# Side-chain changes in an antibody Fv against a DUF465 domain-containing protein

The target was a DUF465 domain-containing protein from Alphaproteobacteria.

Target sequence: MNDDDDPAELLARLKEEHRLLDEEIERKRASGKADQLELARLKKAKLALKDRIADLDDQITPDIIA

Starting Fv, with its heavy chain (HC) and light chain (LC) each numbered sequentially: VH: EVQLVESGGGLVQPGGSLRLSCAASGFTFEFFSMNWVRQAPGKGLEWVGQIEPKFMDSTTHYAESVKGRFTISRDDSKNSLYLQMNSLKTEDTAVYYCARETFSARSLEYWGQGTTVTVSS VL: DIVMTQTPLSLSVTPGQPASISCKSSQSLVTSNGSNYLNWVLQKPGQSPQRLIYEASDRASGVPDRFSGSGSGTDFTLKISRVEAEDVGVYYCMQNLGHPTFGQGTKLEIK

Modelled complex:
Amino acid sequence: MNDDDDPAELLARLKEEHRLLDEEIERKRASGKADQLELARLKKAKLALKDRIADLDDQITPDIIA
Amino acid sequence: EVQLVESGGGLVQPGGSLRLSCAASGFTFEFFSMNWVRQAPGKGLEWVGQIEPKFMDSTTHYAESVKGRFTISRDDSKNSLYLQMNSLKTEDTAVYYCARETFSARSLEYWGQGTTVTVSS
Amino acid sequence: DIVMTQTPLSLSVTPGQPASISCKSSQSLVTSNGSNYLNWVLQKPGQSPQRLIYEASDRASGVPDRFSGSGSGTDFTLKISRVEAEDVGVYYCMQNLGHPTFGQGTKLEIK
Repeated sequence: MNDDDDPAELLARLKEEHRLLDEEIERKRASGKADQLELARLKKAKLALKDRIADLDDQITPDIIA
Repeated sequence: EVQLVESGGGLVQPGGSLRLSCAASGFTFEFFSMNWVRQAPGKGLEWVGQIEPKFMDSTTHYAESVKGRFTISRDDSKNSLYLQMNSLKTEDTAVYYCARETFSARSLEYWGQGTTVTVSS
Repeated sequence: DIVMTQTPLSLSVTPGQPASISCKSSQSLVTSNGSNYLNWVLQKPGQSPQRLIYEASDRASGVPDRFSGSGSGTDFTLKISRVEAEDVGVYYCMQNLGHPTFGQGTKLEIK
């Protein structure tokens, strides 16, 4: 289910988690209540997810998908 | 769905050691801070310690009552959290839970079922 | 450590009646932007803890709207508008401004 995910399933999970994180950042920003420490941590998490997605995407070549 | 499953509890004599594990599934474990929280019989919840994710340099923090005796570690390739407990005392007797923080680290969002540690002669 | 103090430590409530639990912290839990690092956690009999309320007033997913949190700074309240049998258990407030610390717990029973 989740411990031995293949690269394509892991990529899909990471993209969904990145999308959910974007939504959380926007909710916090729109509320006006997000503090600097919270926003900095969320931004770091978003960058880490983006980097992981890019690395995994590079491992999954178009000729494997196509 | 998020699941956290603790294991490794048991009976141990004072001065002994025990290693607890928490197996995580249903989320990308490597991006979340993880905590250990314990509950002595008939008592309330007490925080034990935390390990932050790799993007936060895997920093650990401990309650004063366990500092120097307990070590928290994680293995992101196995989606697993660990608690190494050394020099155990009778007051360490408790149910031990692992708990996942939110991304913002503002809340303990998900909790496991717990594993029981008994320190008794 | 930030000390969390709950009152009362025990509540016995007739079904359908409201309940209220107070939590006080030894130092302010509100940030300059108005966010409160205060959570409410329920432990039902024989179960592990579950999150009810975060940021003082936001309900966790799946938590009925009869649960509400309020307060800011050092004084916080959890209210249940109409207590049901499934609400029995021990309620903890928890702060996470520093490392987590918990109140002593409030045991809710049906009479």

All structures and binding outcomes came from computational prediction, and none was measured.

## HC arginine 106 to isoleucine and LC glutamate 55 to serine

With these changes on the binder, predicted affinity decreased sharply relative to the starting design. HC Arg106 had formed a salt bridge with target Glu38, and LC Glu55 another with target Lys28, although each also lay near a like charge. The mutant could not be placed reliably on the target. Lost charge pairing was a plausible cause, but the two changes could not be separated.

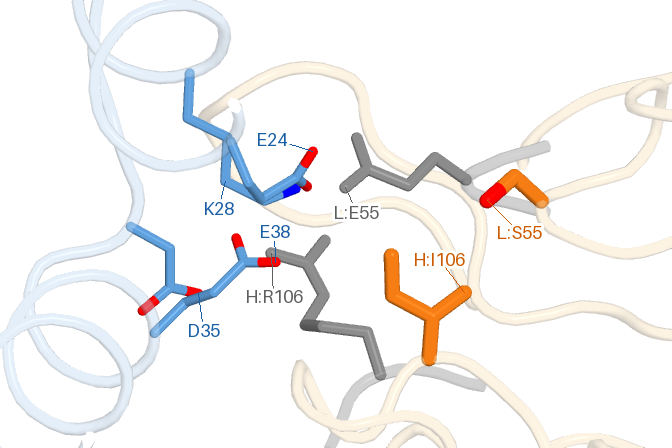
HC arginine 106 to isoleucine and LC glutamate 55 to serine near target Lys28 and Glu38, with old side chains gray, new ones orange and target residues blue. These views use one predicted model apiece and draw its polar contacts as dashes; the discussion ignores those that don't recur across predictions.

## HC serine 104 to tyrosine and HC arginine 106 to asparagine

This mutant lost much of its predicted affinity. In CDR-H3, HC Ser104 had rested against target Glu38 and Leu42, beside the salt bridge made by HC Arg106. No dependable model of the complex emerged, though tyrosine may have been too large for the space that serine occupied.

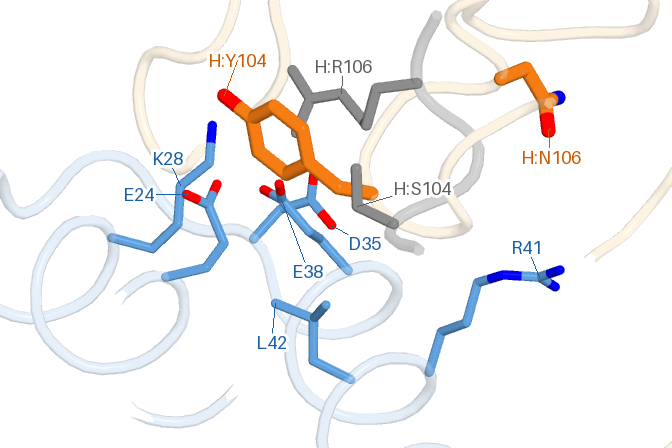
HC serine 104 to tyrosine and arginine 106 to asparagine, overlaid on the earlier pose near target Glu38 and Leu42.

## HC serine 104 to glutamine, HC alanine 105 to aspartate and LC serine 35 to tryptophan

The prediction made this mutant a heavy loser for binding the target. HC Ser104 and Ala105 had lain against target Glu38, Arg41 and Leu42, while LC Ser35 hydrogen-bonded to the backbone of target Lys33. Aspartate might have been expected to suit the arginine, but all three side chains grew, and crowding may explain why no convincing pose was found.

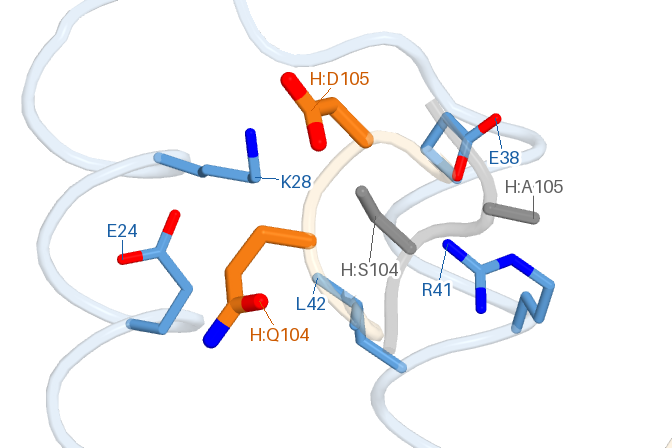
HC serine 104 to glutamine and alanine 105 to aspartate near target Glu38, Arg41 and Leu42.

## HC glutamate 30 to arginine and LC threonine 31 to leucine

This mutant was predicted to bind the target worse, and in a different pose. HC Glu30 had paired with target Arg52, whereas the arginine paired with target Asp4 and lay near the like charge of Arg13. LC residue 31 moved from target Asp35 to Glu23 and Arg27. Reversing a favorable charge may have encouraged the shift.

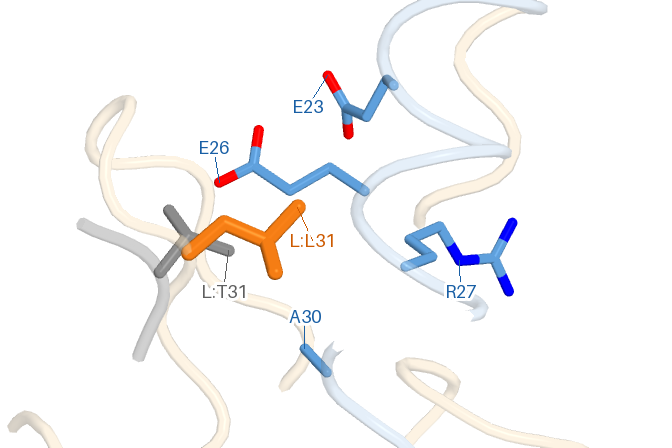
LC threonine 31 to leucine near target Glu23 and Arg27, with the old binder overlaid on the new pose.

## HC threonine 28 to histidine, HC alanine 105 to aspartate and LC serine 35 to aspartate

Computed affinity fell steeply relative to the running best, still the starting design. HC Thr28 had touched target Leu14 and hydrogen-bonded to Glu17, HC Ala105 had met target Arg41, and LC Ser35 had bonded to the target backbone. Histidine may have been a poor substitute for a short hydroxyl side chain, but the pose was too uncertain to show this.

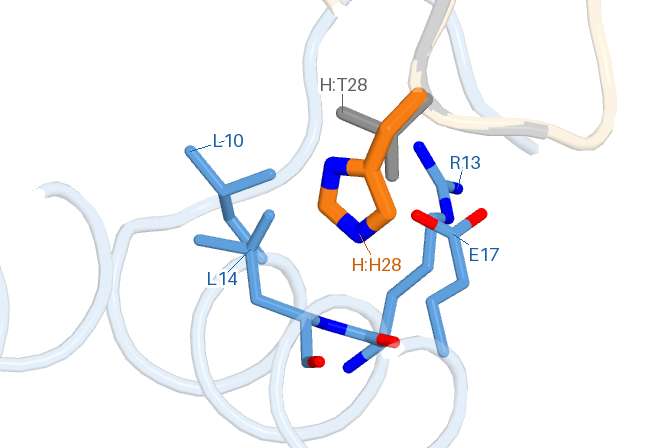
HC threonine 28 to histidine, overlaid on the earlier pose near target Leu14 and Glu17.

## HC threonine 28 to serine and LC serine 35 to glutamine

The mutant gained predicted affinity and became the running best. HC Ser28 kept the hydrogen bonds to target Glu17 but no longer packed against Leu14. LC Gln35 exchanged a bond to the backbone of target Lys33 for one to Glu38, which its longer, neutral amide presumably reached more easily. Meanwhile HC Arg106 lost both its pairing with target Glu38 and its unfavorable proximity to Lys28.

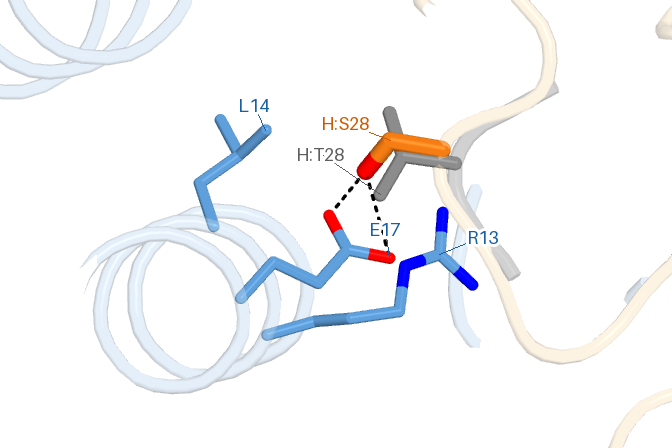
HC threonine 28 to serine near target Leu14 and Glu17.

## HC methionine 56 to phenylalanine and LC valine 30 to glutamine

This pair was a loser for predicted binding. HC Met56 had packed against target Lys44, and the ring reached Arg41 as well, while LC residue 30 made no lasting contact in either form. The added packing was perhaps outweighed by the loss of hydrogen bonds from the HC Phe103 backbone to target Arg41 and from HC Ser104 to target Glu38.

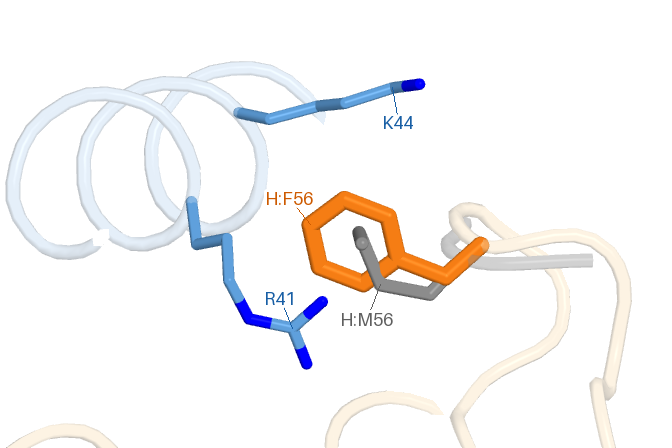
HC methionine 56 to phenylalanine near target Arg41 and Lys44.

## HC phenylalanine 103 to tyrosine and HC serine 104 to threonine

In the model, this mutant bound the target far worse. HC Tyr103 still met target Leu21 and Ala45 but lost Leu49 and the backbone bond to Arg41. HC Thr104 kept target Leu42 but gave up the bond to Glu38, lying against Glu24 and Lys28 instead. HC Ala105 and LC Tyr37 also lost contacts, suggesting that even an added hydroxyl and methyl could unseat CDR-H3.

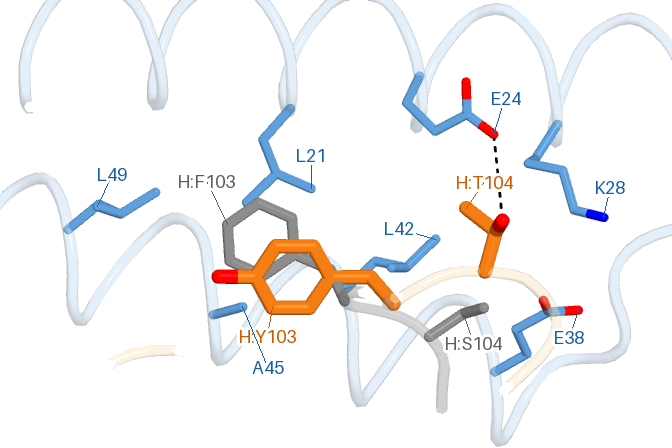
HC phenylalanine 103 to tyrosine and serine 104 to threonine near target Leu21, Glu38 and Leu49.

## HC phenylalanine 31 to valine, LC glycine 34 to glutamine and LC glutamate 55 to glutamine

Predicted affinity decreased greatly relative to the running best. HC Phe31 had spanned target Leu14, Ala48, Leu49 and Arg52, a patch that valine was probably too small to cover. The mutant also neutralized the LC partner of target Lys28 and replaced a glycine that had grazed target Lys33. Without a trustworthy pose, the loss could not be apportioned.

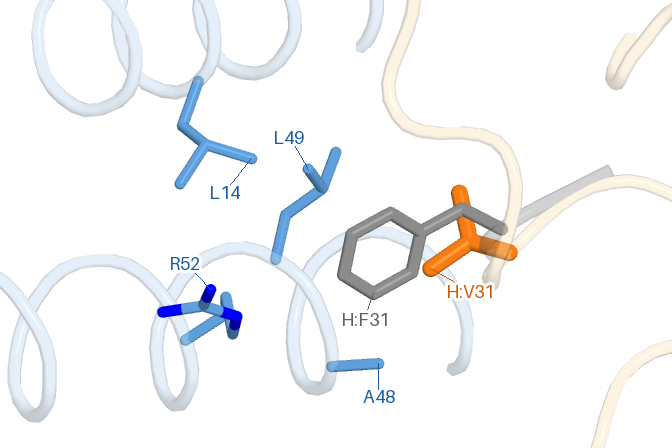
HC phenylalanine 31 to valine, overlaid on the earlier pose near target Leu14, Ala48, Leu49 and Arg52.

## HC serine 28 to threonine and HC phenylalanine 103 to isoleucine

This mutant lost computed affinity. HC Ile103 kept the backbone bond to target Arg41 but none of the ring's packing against Leu21, Ala45 and Leu49, and HC Ser104 lost its bond to target Glu38. The restored HC Thr28 added packing but dropped its backbone bond to target Glu17, and HC Arg106 regained its salt bridge to target Glu38. The vacated hydrophobic patch seemed the likeliest cost.

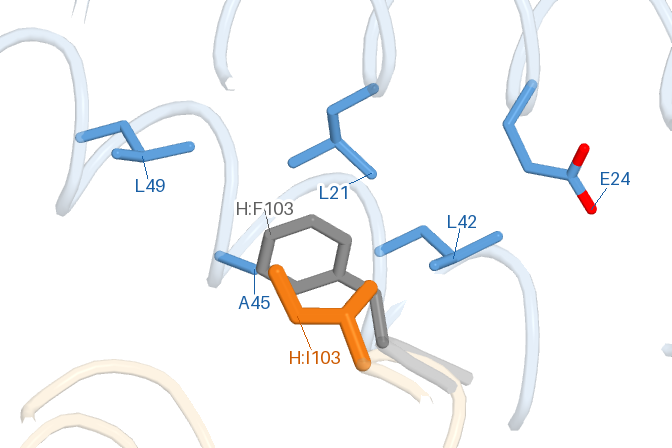
HC phenylalanine 103 to isoleucine near target Leu21, Ala45 and Leu49.

## HC phenylalanine 27 to leucine and LC glycine 34 to isoleucine

For predicted binding, this mutant was a loser by a wide margin. Neither position had more than a glancing contact before or after, so local contacts did not explain the result. Farther away, HC Ser104 moved from target Glu38 to Glu24, HC Ala105 left target Arg41, and HC Phe103 gained target Leu42. The changes may therefore have acted through loop shape.

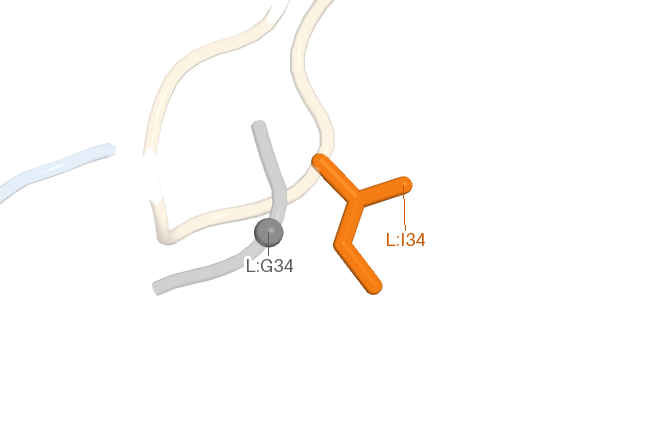
LC glycine 34 to isoleucine, with no target residue near enough to be drawn.

## HC phenylalanine 55 to tyrosine, HC arginine 106 to phenylalanine and LC leucine 97 to phenylalanine

This mutant was predicted to bind the target better, and all three changes were carried forward. HC Tyr55 preserved the packing against target Lys44, Ala45 and Ala48. HC Arg106 had by then been paired with target Asp35, but neither new phenylalanine made a stable contact. The benefit may have been indirect: HC Glu101 gained a salt bridge to target Arg41 and LC Tyr37 a hydrogen bond to target Glu38, although HC Ser104 stopped packing against that glutamate.

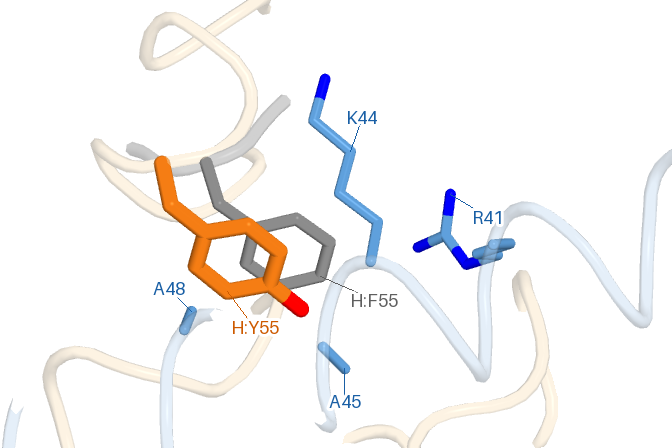
HC phenylalanine 55 to tyrosine near target Lys44, Ala45 and Ala48.

## HC phenylalanine 31 to leucine, HC serine 33 to glycine and HC alanine 105 to lysine

Modelled affinity dropped far below that of the new running best. HC Leu31 held target Ala48 and Leu49 but no longer reached Leu14 or Arg52. HC Gly33 gave up only a marginal contact with target Arg41, while HC Lys105 brought a positive side chain against it. LC Tyr37 lost its bond to target Glu38. Both the missing ring and the added lysine were plausible causes.

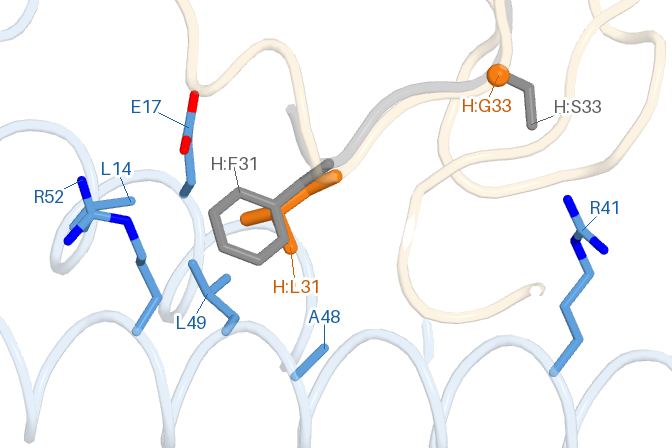
HC phenylalanine 31 to leucine and serine 33 to glycine near target Leu14, Arg41 and Arg52.

## HC alanine 105 to leucine and LC aspartate 58 to glutamate

The mutant lost affinity in the prediction. HC Leu105 lay against target Arg41 as alanine had, but HC Met56 shifted from that arginine to target Lys44. LC Glu58 only brushed target Arg27, where aspartate had made no steady contact. These differences explained little, although extra bulk beside the target's Arg41 may have been unfavorable.

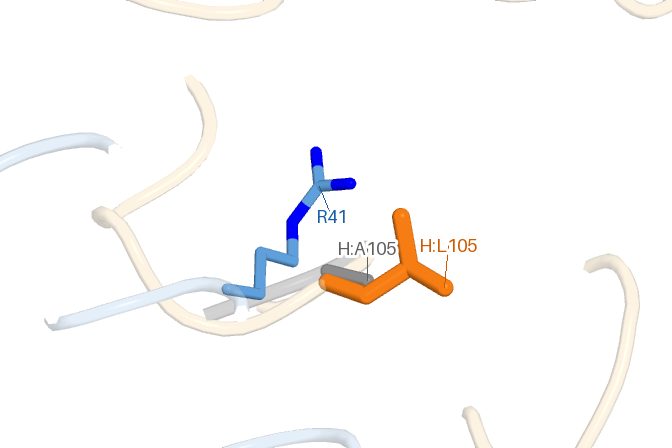
HC alanine 105 to leucine beside target Arg41.

## HC glutamine 50 to tyrosine and LC glycine 34 to tryptophan

This pair was a heavy loser for computed binding, and gave no reliable pose. HC Gln50 had only skimmed target Arg41, and LC Gly34 target Lys33. Large rings may not have fitted, or CDR-L1 may have needed the backbone angles that glycine adopts most readily.

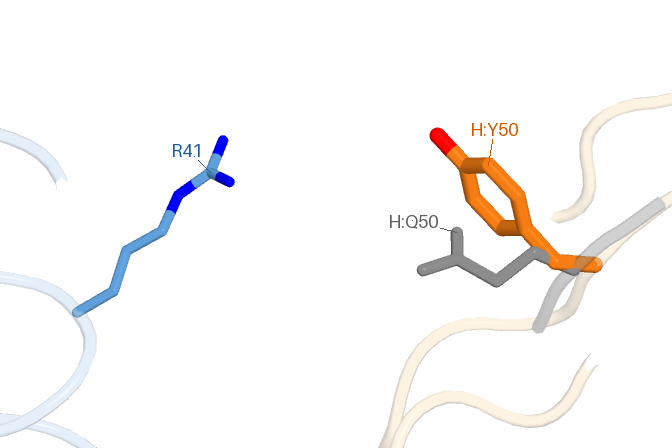
HC glutamine 50 to tyrosine beside target Arg41.

## HC glycine 26 to serine, LC asparagine 33 to serine and LC glycine 34 to glutamate

This mutant was expected to bind the target far worse, and its placement was uncertain. LC Asn33 had rested on target Lys33 and hydrogen-bonded to the backbone of Ala34, while both glycines lay at the fringe of the interface. Shortening the asparagine and stiffening its neighbor may have spoiled the fit of CDR-L1 to the target loop.

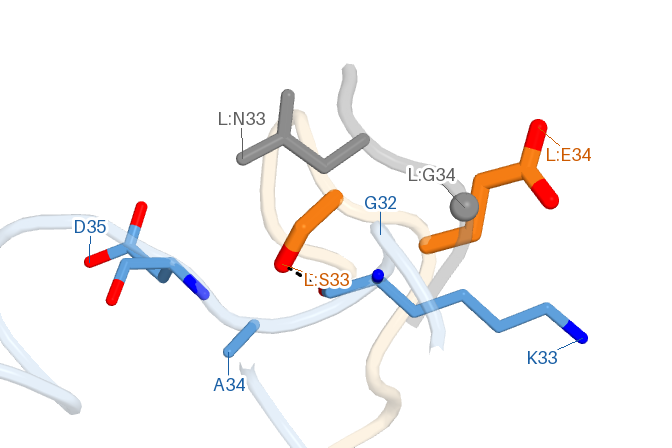
LC asparagine 33 to serine and glycine 34 to glutamate near target Lys33 and Ala34.

## HC serine 33 to glycine and LC threonine 31 to asparagine

Predicted affinity increased relative to the running best, and both changes were kept. LC Thr31 had scarcely reached target Lys33 and Asp35, whereas asparagine hydrogen-bonded to the Lys33 backbone, a plausible source of the gain. HC Gly33 made no steady contact, and HC Ala105 stopped packing against target Arg41. Tolerance of this glycine suggested that the earlier mutant containing it had suffered mainly from HC Leu31 or Lys105.

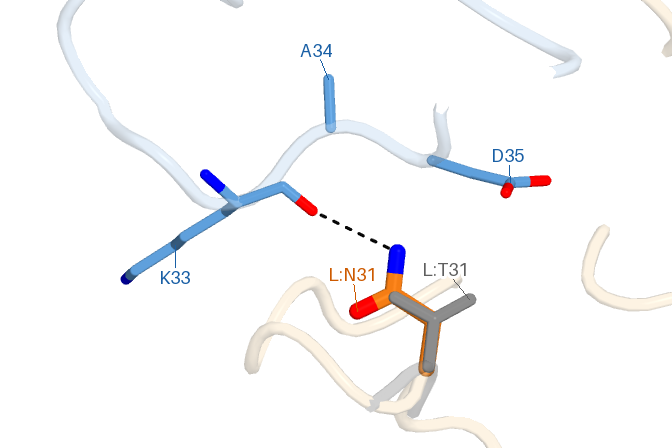
LC threonine 31 to asparagine near target Lys33, Ala34 and Asp35.

## HC phenylalanine 31 to methionine and LC alanine 60 to serine

This mutant lost predicted affinity and was not kept. HC Met31 retained target Ala48 and Leu49 and added Ala45 but, like leucine, missed Leu14 and Arg52. LC residue 60 made no lasting contact in either form, so loss of the broad aromatic face was the more likely cause.

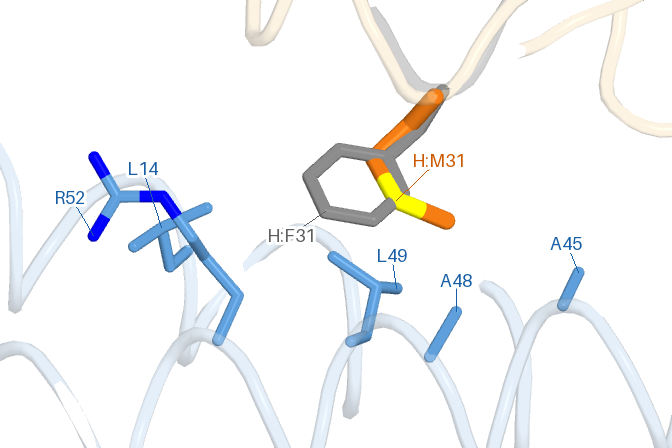
HC phenylalanine 31 to methionine near target Leu14, Ala48, Leu49 and Arg52.

## The final design and what the predictions favored

The best design combined HC threonine 28 to serine, serine 33 to glycine, phenylalanine 55 to tyrosine and arginine 106 to phenylalanine with LC threonine 31 to asparagine, serine 35 to glutamine and leucine 97 to phenylalanine. It was predicted to bind far better than the starting design, with a confidently modelled interface.

Final sequence: VH: EVQLVESGGGLVQPGGSLRLSCAASGFSFEFFGMNWVRQAPGKGLEWVGQIEPKYMDSTTHYAESVKGRFTISRDDSKNSLYLQMNSLKTEDTAVYYCARETFSAFSLEYWGQGTTVTVSS VL: DIVMTQTPLSLSVTPGQPASISCKSSQSLVNSNGQNYLNWVLQKPGQSPQRLIYEASDRASGVPDRFSGSGSGTDFTLKISRVEAEDVGVYYCMQNFGHPTFGQGTKLEIK

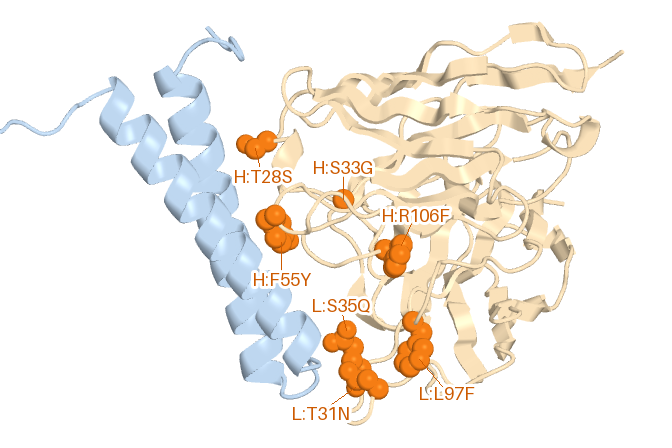
The final complex, with the target pale blue, the binder pale orange and side chains that differ from the start as orange spheres.

Because every mutant combined changes, preferences at single positions remained inferences. Along the target helices, the predictions favored aromatic rings: HC Phe31 against target Leu14, Ala48, Leu49 and Arg52, HC Phe103 against target Leu21 and Leu49, and HC Tyr55 against target Lys44, Ala45 and Ala48. Small hydroxyl side chains suited the nearby acids, with HC Ser28 bonding to target Glu17 and HC Ser104 to target Glu38.

On the LC, the predictions favored polar side chains. LC Asn31 and Asn33 bonded to the backbone of the target loop, LC Gln35 and Tyr37 shared target Glu38, LC Glu55 paired with target Arg27 and Lys28, and LC Asp58 joined it at Arg27.

The predictions disfavored mutants that replaced HC Phe31 or Phe103, enlarged HC Ser104 or Ala105, neutralized LC Glu55, or put a side chain on LC Gly34. Overall, they favored rings on the hydrophobic helical surface, small residues near target Glu38 and Arg41 in CDR-H3, and neutral amides facing the target loop.